Scientist: A tryptophan sits on a strand of our target, a Uma2 family endonuclease from an unclassified Moorena, in a site mixing hydrophobic and charged side chains. Our binder is a nanobody, numbered sequentially rather than by an antibody scheme.

The target sequence: MPRLPIYSRLGVPEIWCYDSGKLTIYLLQEGEYVEQAKSRVFPELPIQELPSLIERHRADGRRAIRRTVRDWARNYF

The starting nanobody: QVQLVESGGGLVQPGGSLRLSCAASGFTISSYIMSWVRQAPGEGFEWVSSISDDGGTYDGDSAKGRFTTSRDDAKNTLYLQMSNLQPEDTGVYYCATFWVDPDGGIKVSWGQGTQVTVSS

How do they meet?

Colleague: All the structures and outcomes come from prediction, so real binding may differ. That tryptophan, Trp16, touches the binder's CDR3 residues Phe98, Ile106 and Val108. CDR1 and CDR2 reach the target's Phe77, while the framework meets its Pro13 and Val41.

Scientist: The first step pairs S50R in CDR2 with D103E in CDR3. What happens?

Colleague: The pair is predicted to be neutral. Arg50 rests against the target's Phe77 as serine did. Glu103 adds a backbone hydrogen bond to the target's Arg58, but binder Phe98 loses target Leu50. The starting design remains the current lead.

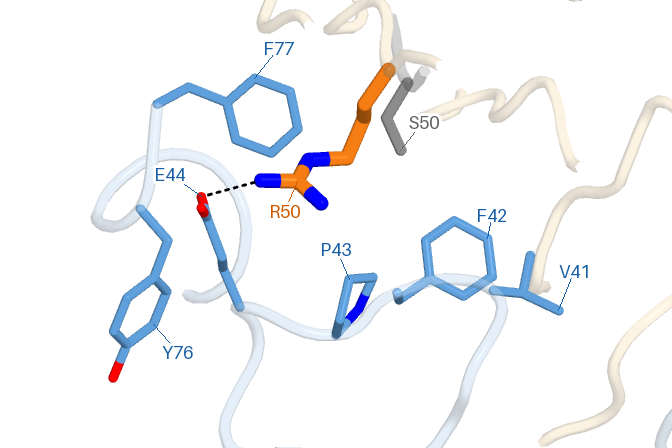
S50R near target Phe42, Glu44 and Phe77, with the old side chain gray, the new one orange and target residues blue. Here and below, any dashes link polar atoms that lie close in one sampled model; the text follows the consensus of the predictions, so the two can differ.

Scientist: And S50R with G105P in CDR3?

Colleague: The predicted effect is strongly negative, with no reliable pose. Gly105 only grazed the target's Tyr18. Since Arg50 was tolerated before, proline may be restricting the loop's backbone, though it isn't tested alone.

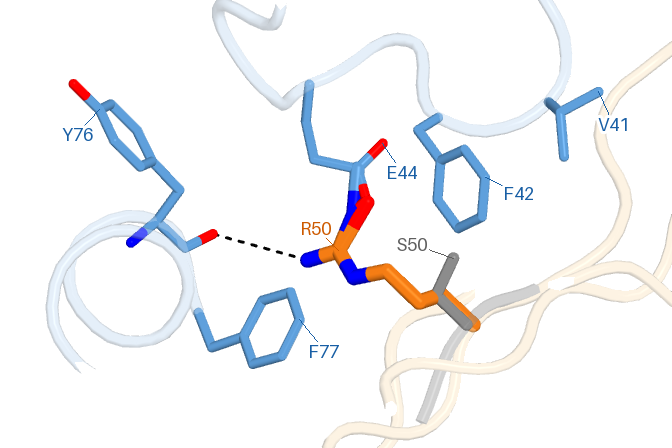
S50R beside target Phe42, Tyr76 and Phe77.

Scientist: What about S35Q in CDR1 with V100T in CDR3?

Colleague: Predicted affinity is lower. Gln35 keeps serine's hydrogen bond to the target's Val41 backbone but stops packing there. Thr100 retains target Val69 and loses Ile54 and Ile65. A hydroxyl probably suits that greasy patch poorly, though either mutation could contribute.

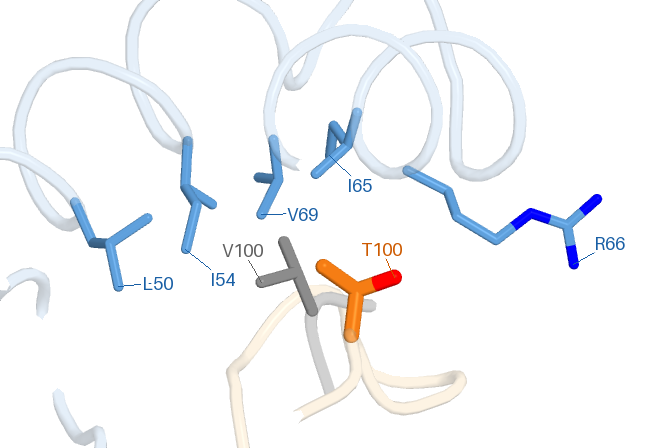
V100T among target Ile54, Ile65 and Val69.

Scientist: Suppose we combine S52T in CDR2 with F98K.

Colleague: That is expected to hurt badly, and the complex can't be placed with confidence. Ser52 touched the target's Phe77, while Phe98 nestled among its Trp16, Phe42, Leu45, Leu50 and Val69. Burying a charge there is the likelier problem.

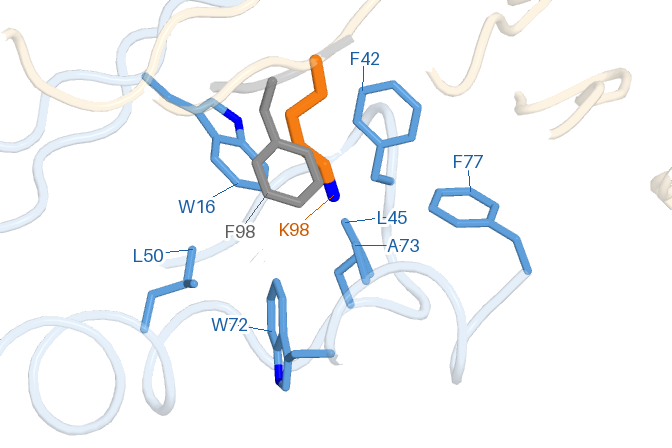
F98K with target Trp16, Phe42, Leu45 and Leu50.

Scientist: How do A96T and F98V fare in CDR3?

Colleague: The modelled interaction gets much weaker, again without a dependable pose. Ala96 only brushed the target's Val41 and Phe42. Valine is hydrophobic but may be too small to replace the ring. Both Phe98 replacements come with another mutation, so that remains an inference.

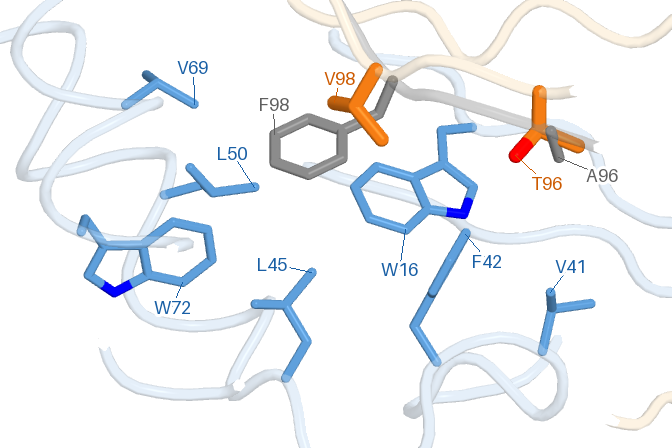
F98V and A96T near target Trp16, Val41 and Phe42.

Scientist: What do D101L and G105Y do to that loop?

Colleague: They are predicted to be deleterious. Leu101 cannot keep aspartate's salt bridge to the target's Arg62, and the binder shifts. Both new side chains meet target Tyr7, while binder Ser35 loses its hydrogen bond to Val41. The new packing apparently doesn't compensate.

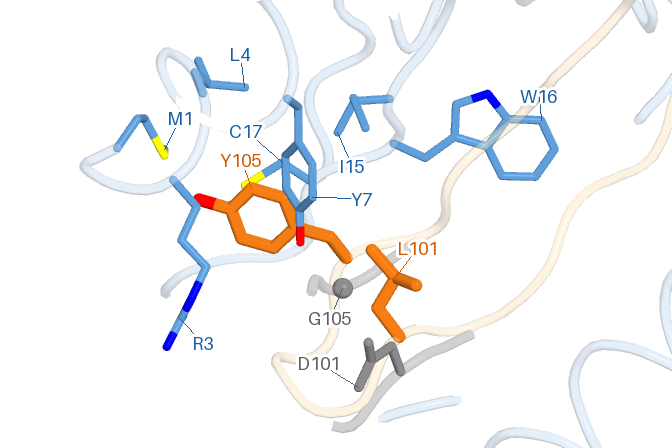
G105Y and D101L near target Arg3, Tyr7 and Ile15, with the old binder laid onto the new pose.

Scientist: And S31N in CDR1?

Colleague: Predicted affinity is higher. Serine had no lasting contact, whereas the longer asparagine packs against the target's Arg70 and hydrogen-bonds to it, as an amide readily can. Binder Asp54 also gains a salt bridge to target Arg74. This becomes the current lead.

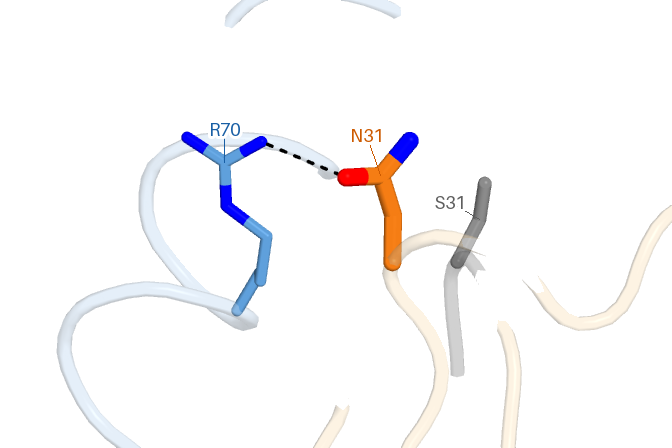
S31N beside target Arg70.

Scientist: What does Y58F change in CDR2?

Colleague: The predicted effect is negligible. Either ring lies against the target's Glu44 and Phe77, so the hydroxyl seems dispensable. The current lead keeps tyrosine.

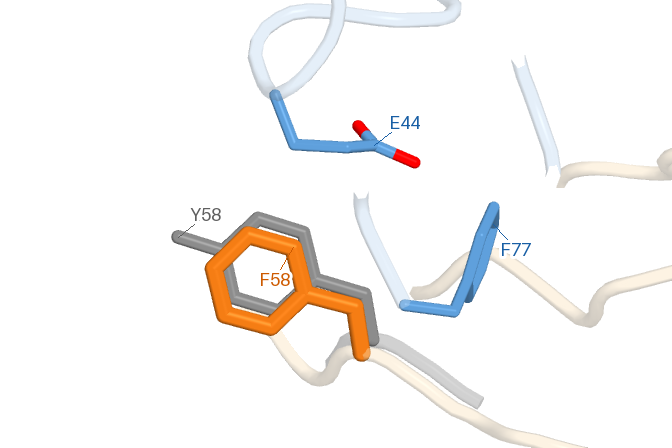
Y58F with target Glu44 and Phe77.

Scientist: And G56F, in the same loop?

Colleague: It is predicted to be neutral. Like glycine, phenylalanine only skims the target's Phe77, so the extra bulk finds little to hold. It isn't kept.

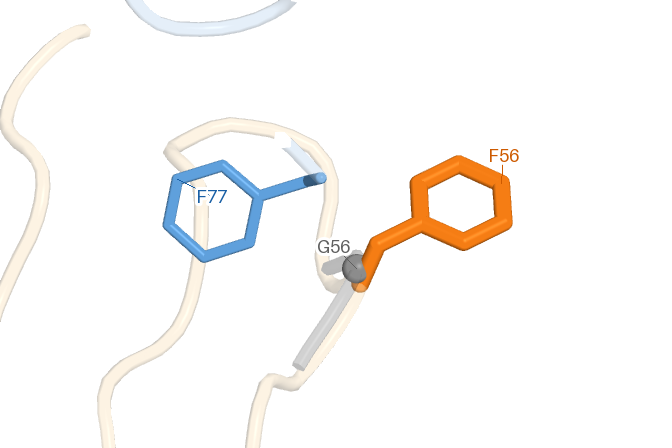
G56F near target Phe77.

Scientist: How does V108L do in CDR3?

Colleague: The modelled interaction gets stronger. Valine touched the target's Ile15 and Trp16. Leucine gives up Ile15, keeps Trp16 and reaches Glu14, Val41 and Phe42, probably filling that largely hydrophobic space better. It joins Asn31 in the current lead.

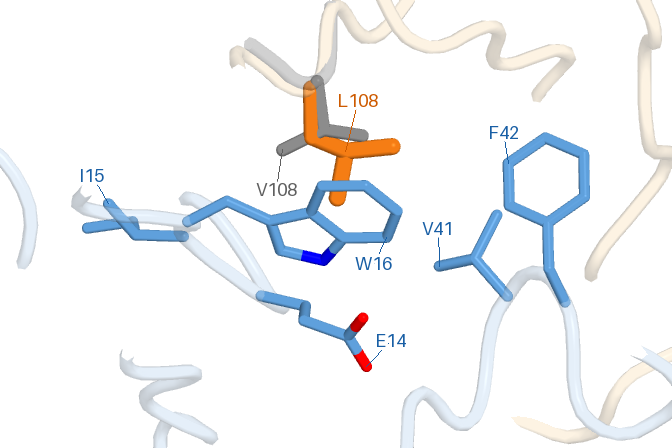
V108L among target Glu14, Ile15, Trp16, Val41 and Phe42.

Scientist: What about S52Y?

Colleague: It is expected to hurt. Tyrosine adds the target's Ala73 to serine's contact with Phe77, and binder Asp53 gains a salt bridge to target Arg70. However, binder Asn31 loses Arg70 and Tyr32 loses its packing on target Arg66, suggesting that the ring disturbs CDR1.

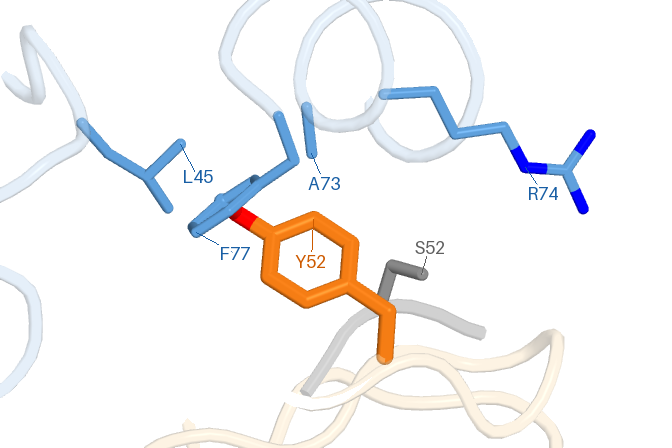
S52Y near target Ala73 and Phe77.

Scientist: Take M34V in CDR1 together with L108M.

Colleague: Predicted affinity is far lower. Met108 keeps leucine's partners, and Val34 loses only a faint touch on the target's Phe42. Those contacts hardly explain the drop, although binder Asn31 again lets go of target Arg70.

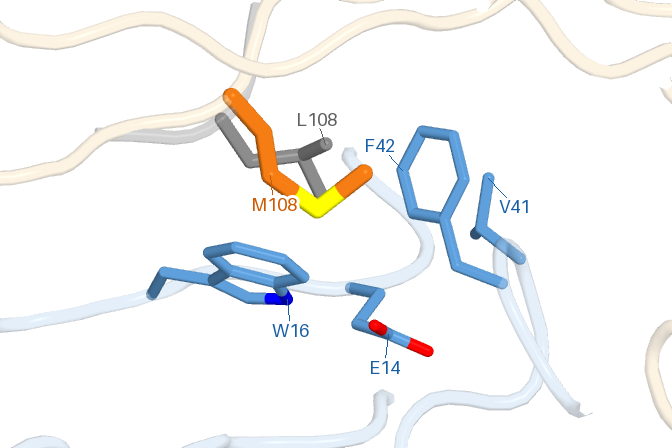
L108M among target Glu14, Trp16, Val41 and Phe42.

Scientist: And M34L alone?

Colleague: Predicted affinity is about the same. Leucine grazes the target's Phe42 as methionine did, while CDR3 trades some contacts for others. Methionine stays.

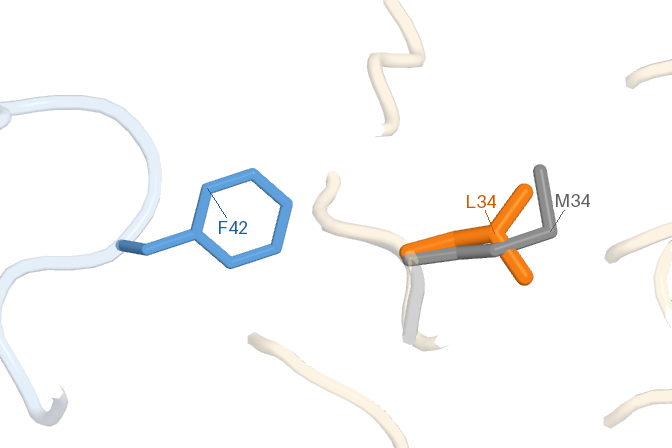
M34L beside target Phe42.

Scientist: What comes of T97L with L108Q in CDR3?

Colleague: The pair is predicted to be highly deleterious. Gln108 holds only the target's Trp16, plausibly because a polar amide fits poorly beside Val41 and Phe42. Leu97 loses threonine's light touch on Phe42, and binder Asn31 loses target Arg70. The two mutations can't be separated.

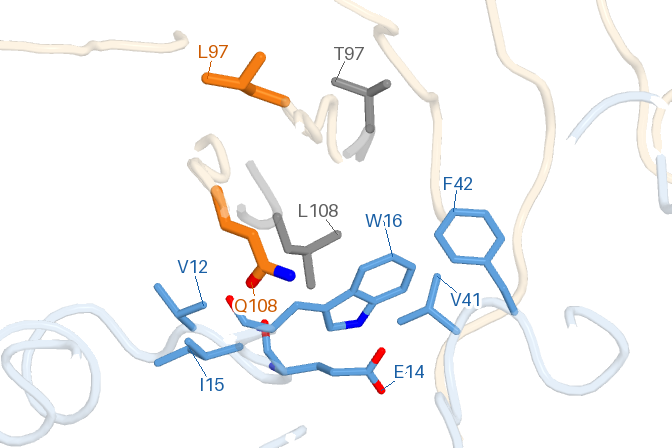
L108Q and T97L near target Trp16, Val41 and Phe42.

Scientist: Suppose this step pairs S50R with G56T.

Colleague: The predicted effect is negative. In the current lead, Ser50 hydrogen-bonds to the target's Glu44. Arginine bonds instead to the backbone of target Pro43 and Tyr76, and Thr56 settles against Phe77. Binder Asp54 loses its salt bridge to target Arg74, which may outweigh those gains.

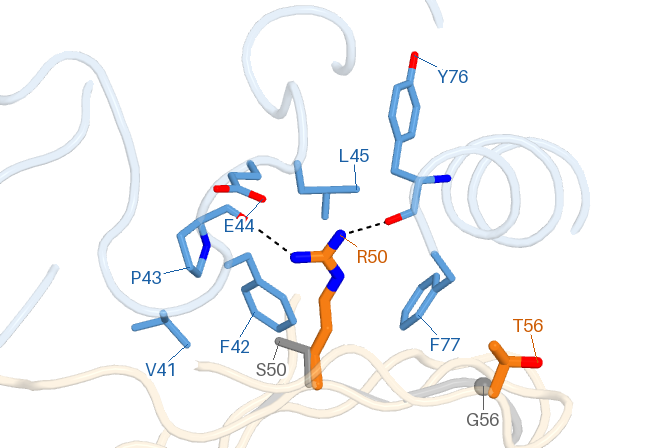
S50R and G56T near target Pro43, Glu44, Tyr76 and Phe77.

Scientist: How about Y32K in CDR1 with G104Y in CDR3?

Colleague: Together they are predicted to be beneficial, and both enter the current lead. The contacts don't show why. Lys32 gives up tyrosine's hydrogen bond and packing with the target's Arg66, while Tyr104 just brushes its Arg62, where glycine touched nothing steadily. Neither can take the credit alone.

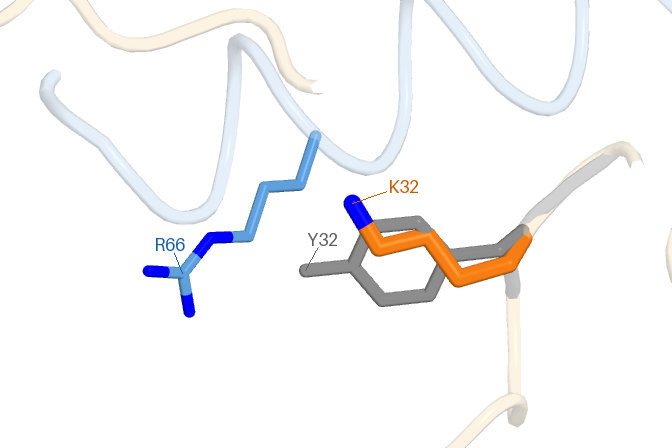
Y32K near target Arg66.

Scientist: And T97S?

Colleague: The modelled interaction gets weaker, so threonine stays. Both residues make only glancing contact with the target's Phe42, leaving the result unexplained. Threonine's methyl group might help support the base of CDR3.

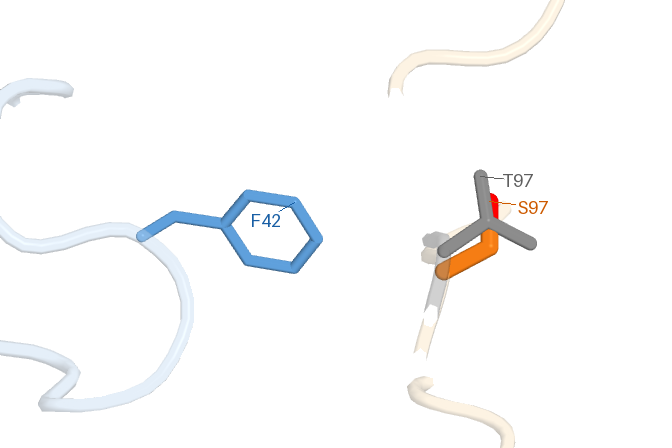
T97S beside target Phe42.

Scientist: Which design comes out best overall?

Colleague: The one carrying S31N, Y32K, G104Y and V108L. Its predicted affinity is far higher than the starting design's, and its interface is modelled with confidence.

Its sequence: QVQLVESGGGLVQPGGSLRLSCAASGFTISNKIMSWVRQAPGEGFEWVSSISDDGGTYDGDSAKGRFTTSRDDAKNTLYLQMSNLQPEDTGVYYCATFWVDPDYGIKLSWGQGTQVTVSS

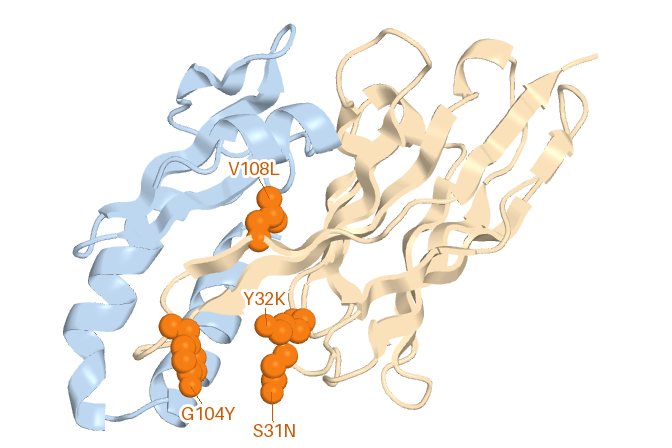
The whole final complex, with the target pale blue, the binder pale orange and side chains that differ from the start as orange spheres.

Scientist: So what does this target want from a binder?

Colleague: The predictions favor a hydrophobic CDR3 against the surface around the target's Trp16, Phe42 and Leu50: a large ring at binder position 98, and aliphatic Val100, Ile106 and Leu108. Binder Ser35 and Trp110 add hydrogen bonds to the target's backbone, while Ile33 and a ring at 58 cover its Phe77.

The target's arginines take polar partners: binder Asn31 for Arg70, Asp53 and Asp54 for Arg74, and Asp101 and Asp103 for Arg62. The predictions also favor retaining Thr97 and keeping Lys32 and Tyr104 together.

They argue against a bulky ring at binder position 52 and, less firmly because those mutations came in pairs, against shrinking or charging 98, polar side chains at 100 or 108, and replacing Gly105 with proline or tyrosine.